User: The target is a DUF2218 domain-containing protein from Gammaproteobacteria.
Target sequence: MYQAKSKVKAERAAKYVDMLSHHFSRKVTVEKSEACSQVQFPMGLCHMSAVDGALVFRCEADSNDALQAVQSIIDRHIPLLKHIKDTKLDWTLETL
Starting nanobody, numbered straight along the chain: EVQLVESGGGLVQPGGSLRLSCAASGRTDSRYEMAWFRQAPGQEREFVAGILLDDDLLLYADSVRGRFTNSRDNSKNTLYLQMNSLRAEDTAVYYCAALTFEEDEDDPLLSMDFYWGQGTLVTVSS
The structures and the direction of every binding change here are computed predictions, with no measurement behind them. The first mutant changes arginine 31 to aspartate in CDR1 and leucine 109 to arginine in CDR3. How does it fare?

Reply: Arg31 sits near the target's Arg76, like charge facing like, while Leu109 rests against the target's Met19, His23 and Leu80. The mutant ranks lower than the baseline, so the starting design stays. Asp31 finds no steady partner, and Arg109 ends up near the target's Lys82. The binder's Asp54 loses its salt bridge to Arg76, and its Asp107 loses its contacts with His23 and Arg26. Probably a positive charge suits this partly greasy, partly basic patch poorly.

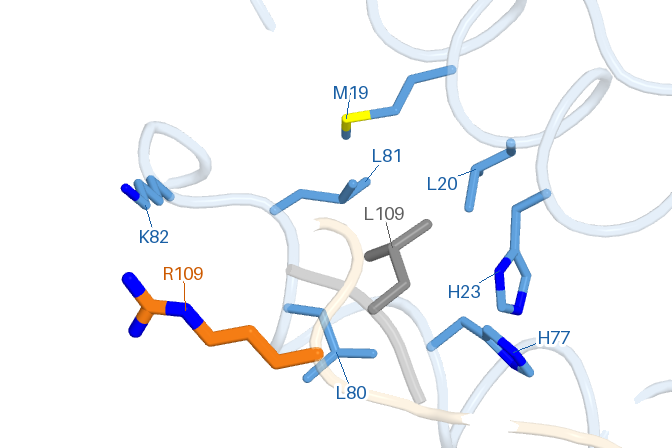
Leucine 109 to arginine, with the old side chain in gray, the new one in orange and target residues including Met19, His23, Leu80 and Lys82 in blue. Dashes in these pictures mark polar contacts in a single prediction; the discussion ignores those that don't recur across predictions.

User: What about leucine 59 to arginine in CDR2 with leucine 109 to tyrosine?

Reply: Leu59 lies against the target's Asp65 and Ala69, and Leu109 has the contacts just described. This mutant is a large predicted loss, and the baseline is unchanged. The model doesn't settle on a reliable placement for either new side chain, so contacts can't explain the drop or divide the blame.

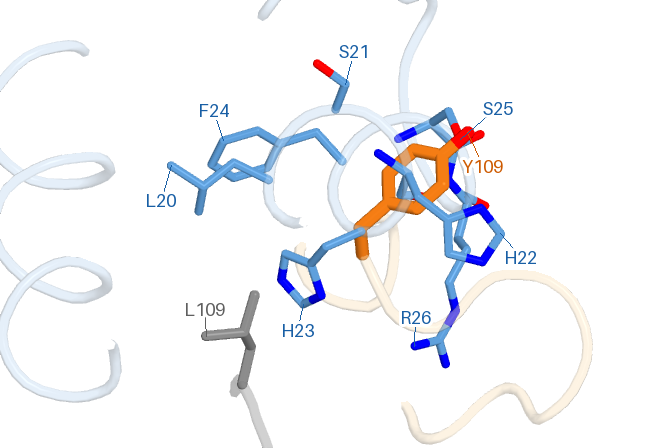
Leucine 109 to tyrosine, laid onto the earlier design's pose, near the target's Leu20, His23, Phe24 and Arg26.

User: Next, glutamate 33 to aspartate in CDR1 and leucine 99 to arginine in CDR3?

Reply: Glu33 forms a salt bridge with the target's Arg76, and Leu99 sits against its Ile73. The pair underperforms the baseline in silico by a wide margin and is dropped. Yet Asp33 keeps the salt bridge, and Arg99 still touches Ile73 while adding hydrogen bonds to Ser72 and to the backbone of Ala69. The binder's Met112 also reaches Ile73. One possible cost is that Arg99 lies close to Arg76, positive against positive.

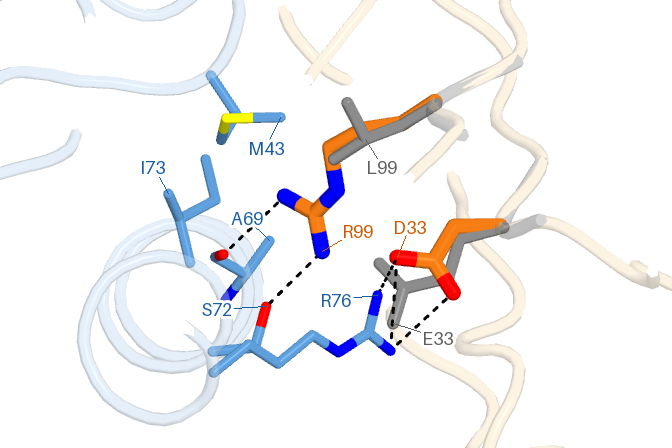
Leucine 99 to arginine and glutamate 33 to aspartate, beside the target's Ala69, Ser72, Ile73 and Arg76.

User: And a triple mutant: leucine 57 to asparagine and leucine 59 to arginine in CDR2, plus methionine 112 to glutamine in CDR3?

Reply: Leu57 makes only slight contact with the target's Gln68, Leu59 touches Asp65 and Ala69, and Met112 lies against Phe24 and Phe41. The mutant ranks far lower, so the baseline holds. None of the three new residues gets a dependable modelled position. Glutamine is perhaps too polar to replace methionine beside two phenylalanines, but the three mutations can't be told apart.

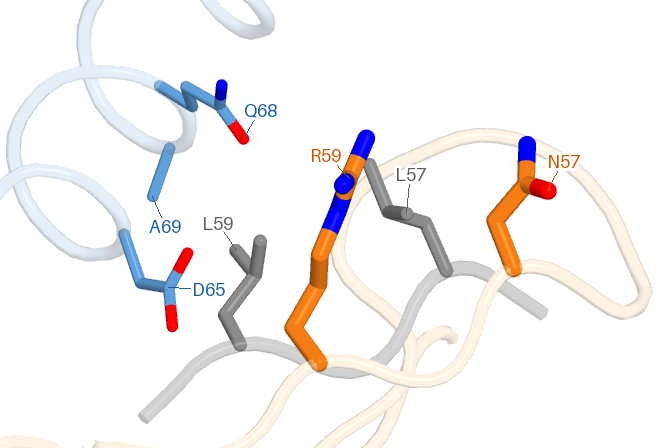
Leucine 59 to arginine and leucine 57 to asparagine, near the target's Asp65, Gln68 and Ala69.

User: Now leucine 59 to proline, with phenylalanine 114 to leucine in CDR3?

Reply: Leu59 has the same two neighbors, and Phe114 sits against the target's Val28, Phe41 and Pro42. Together the mutations are expected to hurt binding badly, and they go no further. Again the new side chains have no trustworthy placement. Leucine is smaller than phenylalanine and lacks its ring, which may leave that patch less well covered.

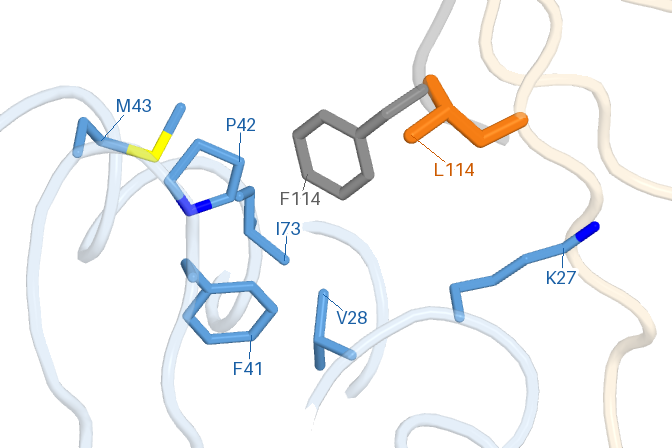
Phenylalanine 114 to leucine, near the target's Val28, Phe41 and Pro42.

User: Leucine 57 to lysine in CDR2 and glutamate 105 to proline in CDR3?

Reply: Leu57 only grazes the target's Gln68, and Glu105 has no steady contact. This is a predicted gain, and both mutations join the baseline. Lys57 now hydrogen-bonds to Gln68, while Pro105 still touches nothing steadily. The binder's unchanged Glu33 picks up a hydrogen bond to the target's Ser72. A polar partner for polar Gln68 is a plausible reason, though proline's share is unknown.

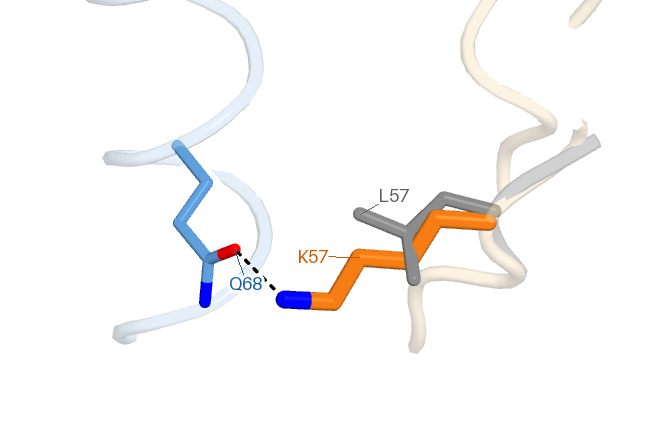
Leucine 57 to lysine, beside the target's Gln68.

User: On that baseline, leucine 52 to isoleucine in CDR2, with glutamate 103 to aspartate and proline 108 to aspartate in CDR3?

Reply: Leu52 lightly touches the target's Ala69 and Ser72, Pro108 lightly touches Leu80, and Glu103 has no steady contact. The mutant ranks below the baseline, which stays put. Ile52 makes equally light contact with Gln68 and Ser72, and Asp103 remains without a partner. Asp108 gains a salt bridge with the target's Lys82, but the binder's Leu53 loses its contact with Arg76. Those changes point both ways and don't settle the cause.

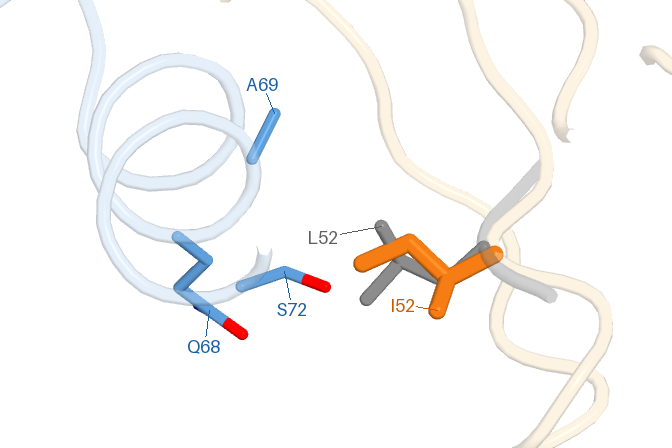
Leucine 52 to isoleucine, near the target's Gln68, Ala69 and Ser72.

User: Glutamate 33 to glutamine, aspartate 54 to tyrosine and leucine 59 to isoleucine?

Reply: Glu33 now hydrogen-bonds to the target's Ser72, Asp54 in CDR2 forms a salt bridge with Arg76, and Leu59 touches Asp65 and Ala69. The prediction is a loss, so none is kept. Gln33 has no steady contact, Tyr54 only brushes Arg76, and Ile59 keeps Asp65 but not Ala69. Leu53 also lets go of Arg76. The lost contacts fit the lower rank, but no single mutation can be blamed.

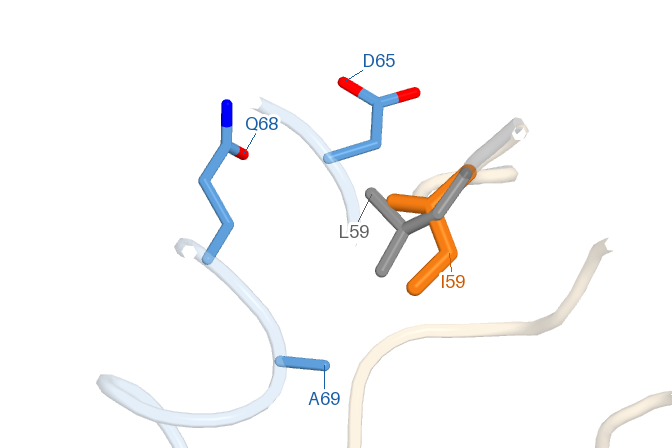
Leucine 59 to isoleucine, near the target's Asp65, Gln68 and Ala69.

User: What if glutamate 33 becomes leucine and aspartate 56, in CDR2, becomes glycine?

Reply: Glu33 has its hydrogen bond to the target's Ser72, and Asp56 has no steady contact. This mutant outperforms the baseline in silico, so Leu33 and Gly56 are carried forward. Leu33 makes only light contact with the target's Met43 and Ala69, and Gly56 makes none. The binder's Met112 gains Lys27, but Leu53 and Asp54 both lose Arg76, and Leu59 loses Ala69. On contacts alone, the gain is unexplained.

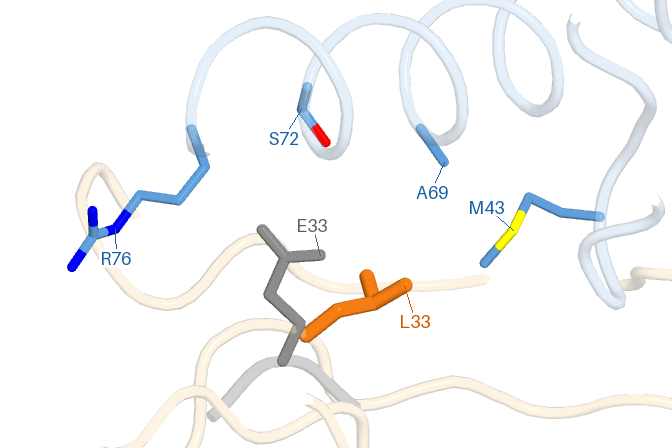
Glutamate 33 to leucine, near the target's Met43, Ala69, Ser72 and Arg76.

User: From there, leucine 33 to arginine with leucine 59 to histidine?

Reply: Leu33 has those light contacts with Met43 and Ala69, and Leu59 now touches only the target's Asp65. The mutant is predicted to be far worse, and the baseline survives. His59 still touches Asp65 and adds a hydrogen bond to it, but Arg33 sits near the target's Arg76. Elsewhere, Phe47 loses Met43, Lys57 loses its hydrogen bond to Gln68 and Leu99 loses Ile73, outweighing small gains by Leu52 and Leu53. Like charges at Arg33 and Arg76 may contribute.

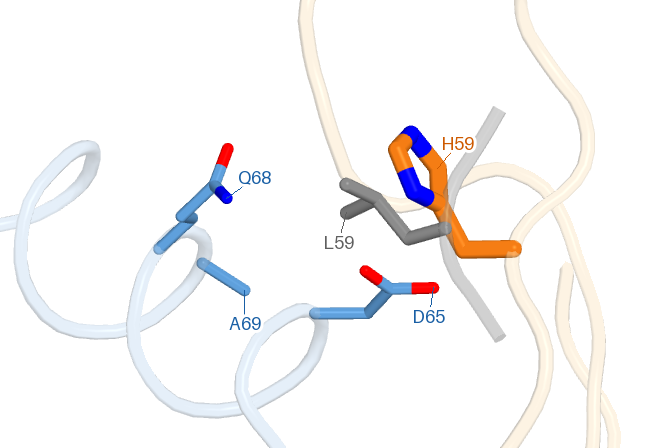
Leucine 59 to histidine, near the target's Asp65, Gln68 and Ala69.

User: Aspartate 107 to tryptophan and phenylalanine 114 to valine, both in CDR3?

Reply: Asp107 hydrogen-bonds to the target's His23 and forms a salt bridge with Arg26; Phe114 covers Val28, Phe41 and Pro42. Binding is expected to suffer heavily, and the baseline remains. Trp107 touches only Met19, and Val114 keeps only Pro42. The binder's Asp104 picks up a salt bridge with Arg26, which doesn't rescue the rank. Valine's smaller surface probably matters, as may tryptophan's lost polar contacts.

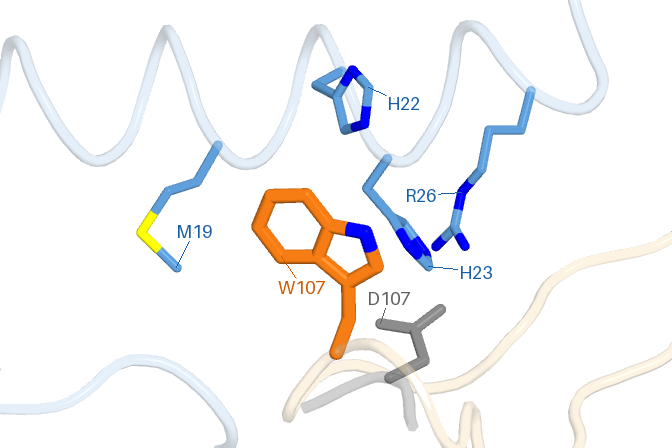
Aspartate 107 to tryptophan, near the target's Met19, His23 and Arg26.

User: Leucine 52 to phenylalanine, aspartate 55 to asparagine in CDR2, and aspartate 107 to tyrosine?

Reply: Leu52 lightly touches the target's Ser72, Asp55 has no steady contact, and Asp107 has its His23 and Arg26 partners. The triple mutant ranks higher, and all three mutations enter the baseline. Phe52 makes firmer contact with Ser72, and Asn55 still has no partner. Tyr107 hydrogen-bonds to both His23 and Arg26 and lies against them too. Tyrosine offers both a ring and a polar group, a likely advantage here, though the mutations aren't tested apart.

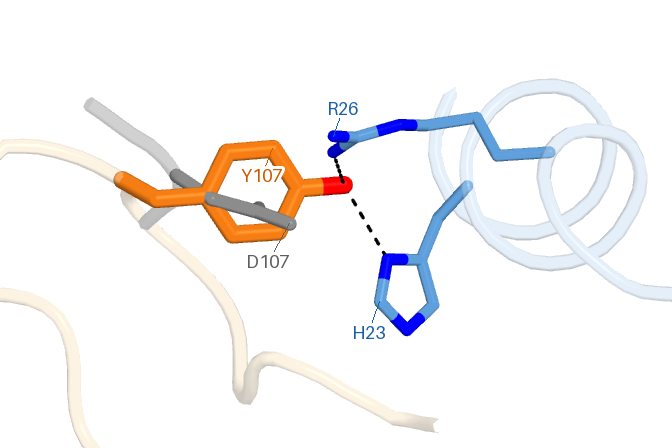
Aspartate 107 to tyrosine, beside the target's His23 and Arg26.

User: Now leucine 110 to phenylalanine and aspartate 113 to proline, in CDR3?

Reply: Leu110 touches the target's Arg76 and Leu80, and Asp113 forms a salt bridge with Lys27. In silico the mutant falls well short of the baseline and is set aside. Phe110 reaches His23, His77 and Leu80, but Pro113 only touches Lys27. Tyr107 also loses its hydrogen bond to Arg26, and Leu109 loses Met19. Proline has no charge to pair with Lys27, a probable part of the loss.

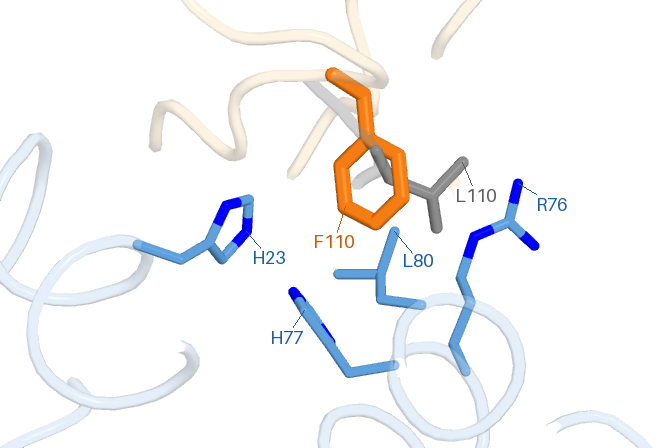
Leucine 110 to phenylalanine, near the target's His23, Arg76, His77 and Leu80.

User: Leucine 99 to aspartate with phenylalanine 101 to tryptophan in the same loop?

Reply: Leu99 rests on the target's Ile73, and Phe101 on Ile73, Arg76 and His77. The predicted loss is large, so neither mutation is kept. Asp99 only skims Ile73, and Trp101 has no steady contact at all. Tyr107 also loses Arg26, and Leu109 loses Met19. A charged aspartate is likely a poor partner for greasy Ile73; why tryptophan loses its hold isn't clear.

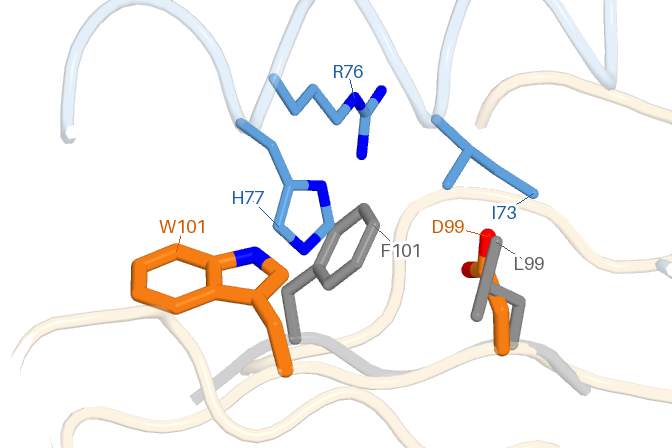
Phenylalanine 101 to tryptophan and leucine 99 to aspartate, near the target's Ile73, Arg76 and His77.

User: Leucine 109 to methionine with phenylalanine 114 to threonine?

Reply: Leu109 touches the target's Met19, His23 and Leu80, and Phe114 has Val28, Phe41 and Pro42. The mutant ranks far below the baseline, which doesn't move. Met109 keeps His23 and Leu80 but loses Met19, while Thr114 has only a faint touch on Pro42. Tyr107's hydrogen bond to Arg26 disappears as well. Threonine is small and more polar, so it probably covers that greasy patch poorly.

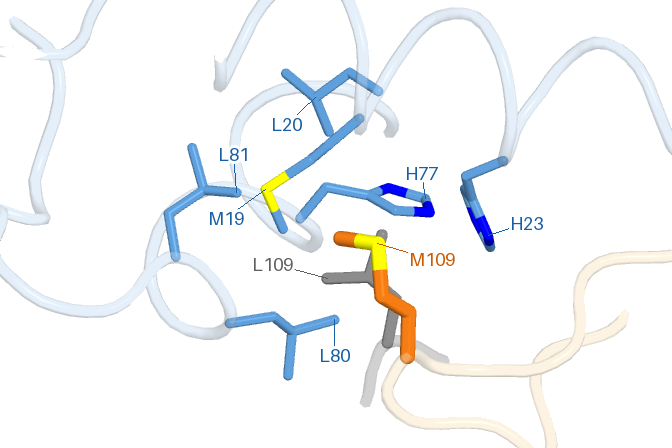
Leucine 109 to methionine, near the target's Met19, His23 and Leu80.

User: And tyrosine 107 to phenylalanine, again with phenylalanine 114 to threonine?

Reply: Tyr107 hydrogen-bonds to the target's His23 and Arg26 and lies against both, and Phe114 has its usual three neighbors. This too is a large predicted loss, leaving the baseline as it was. Phe107 only lightly touches Met19 and His23, and Thr114 keeps Pro42 alone. Asp54 regains its salt bridge with Arg76, without rescuing the rank. Phenylalanine lacks tyrosine's hydroxyl, which fits the lost hydrogen bonds.

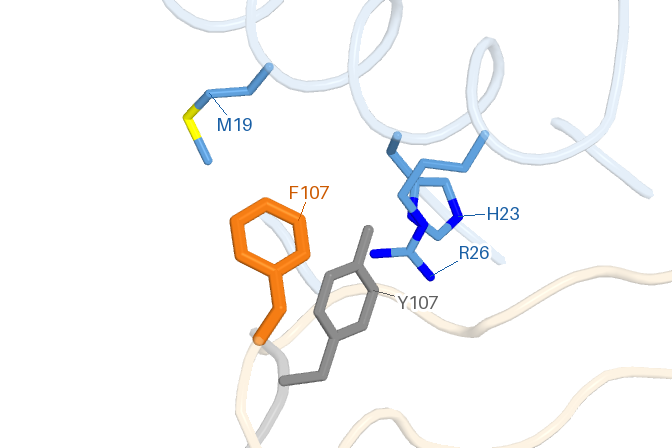
Tyrosine 107 to phenylalanine, near the target's Met19, His23 and Arg26.

User: So which design ends up on top?

Reply: The best is the baseline carrying Leu33, Phe52, Asn55, Gly56, Lys57, Pro105 and Tyr107, predicted to be far better than the start.
Final sequence: EVQLVESGGGLVQPGGSLRLSCAASGRTDSRYLMAWFRQAPGQEREFVAGIFLDNGKLLYADSVRGRFTNSRDNSKNTLYLQMNSLRAEDTAVYYCAALTFEEDPDYPLLSMDFYWGQGTLVTVSS

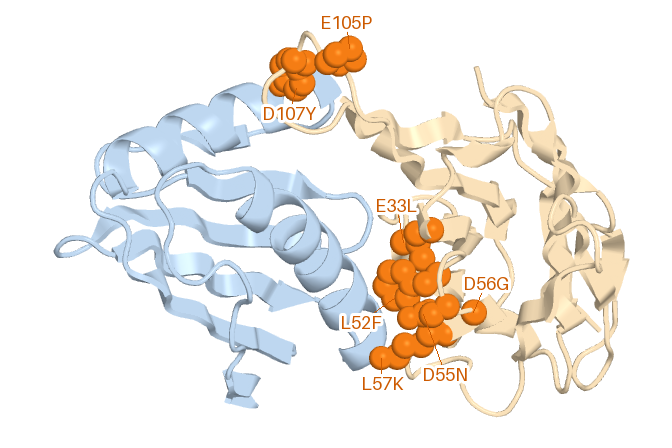
The whole final complex, with the target in pale blue, the binder in pale orange and the side chains that differ from the start as orange spheres.

User: What does this target want from a binder?

Reply: The predictions favor a greasy CDR3 surface with a few well-placed polar groups. Phe114 covers the target's Val28, Phe41 and Pro42; leucine, valine and threonine there all come with large losses, though always beside another mutation. Leu109 suits Met19, His23 and Leu80, and arginine, tyrosine and methionine all rank lower in its place. Leu99 and Phe101 serve Ile73, and Phe101 also meets Arg76 and His77. Position 107 favors tyrosine, which combines a ring with hydrogen bonds to His23 and Arg26. Asp113 offers a negative charge to Lys27.

In CDR2, Lys57 suits Gln68 and Phe52 suits Ser72, while every replacement tried for Leu59, beside Asp65, ranks lower. Leucine at 33 is favored, for reasons its contacts don't show.

Avoid placing arginine at 33, 59, 99 or 109: each appears only in lower-ranked mutants, and three of the four come near a positive charge on the target. Avoid shrinking Phe114. And don't judge by contacts alone, since a mutant can gain hydrogen bonds and still rank far lower. Most mutations came in groups, so these remain leanings rather than proven rules.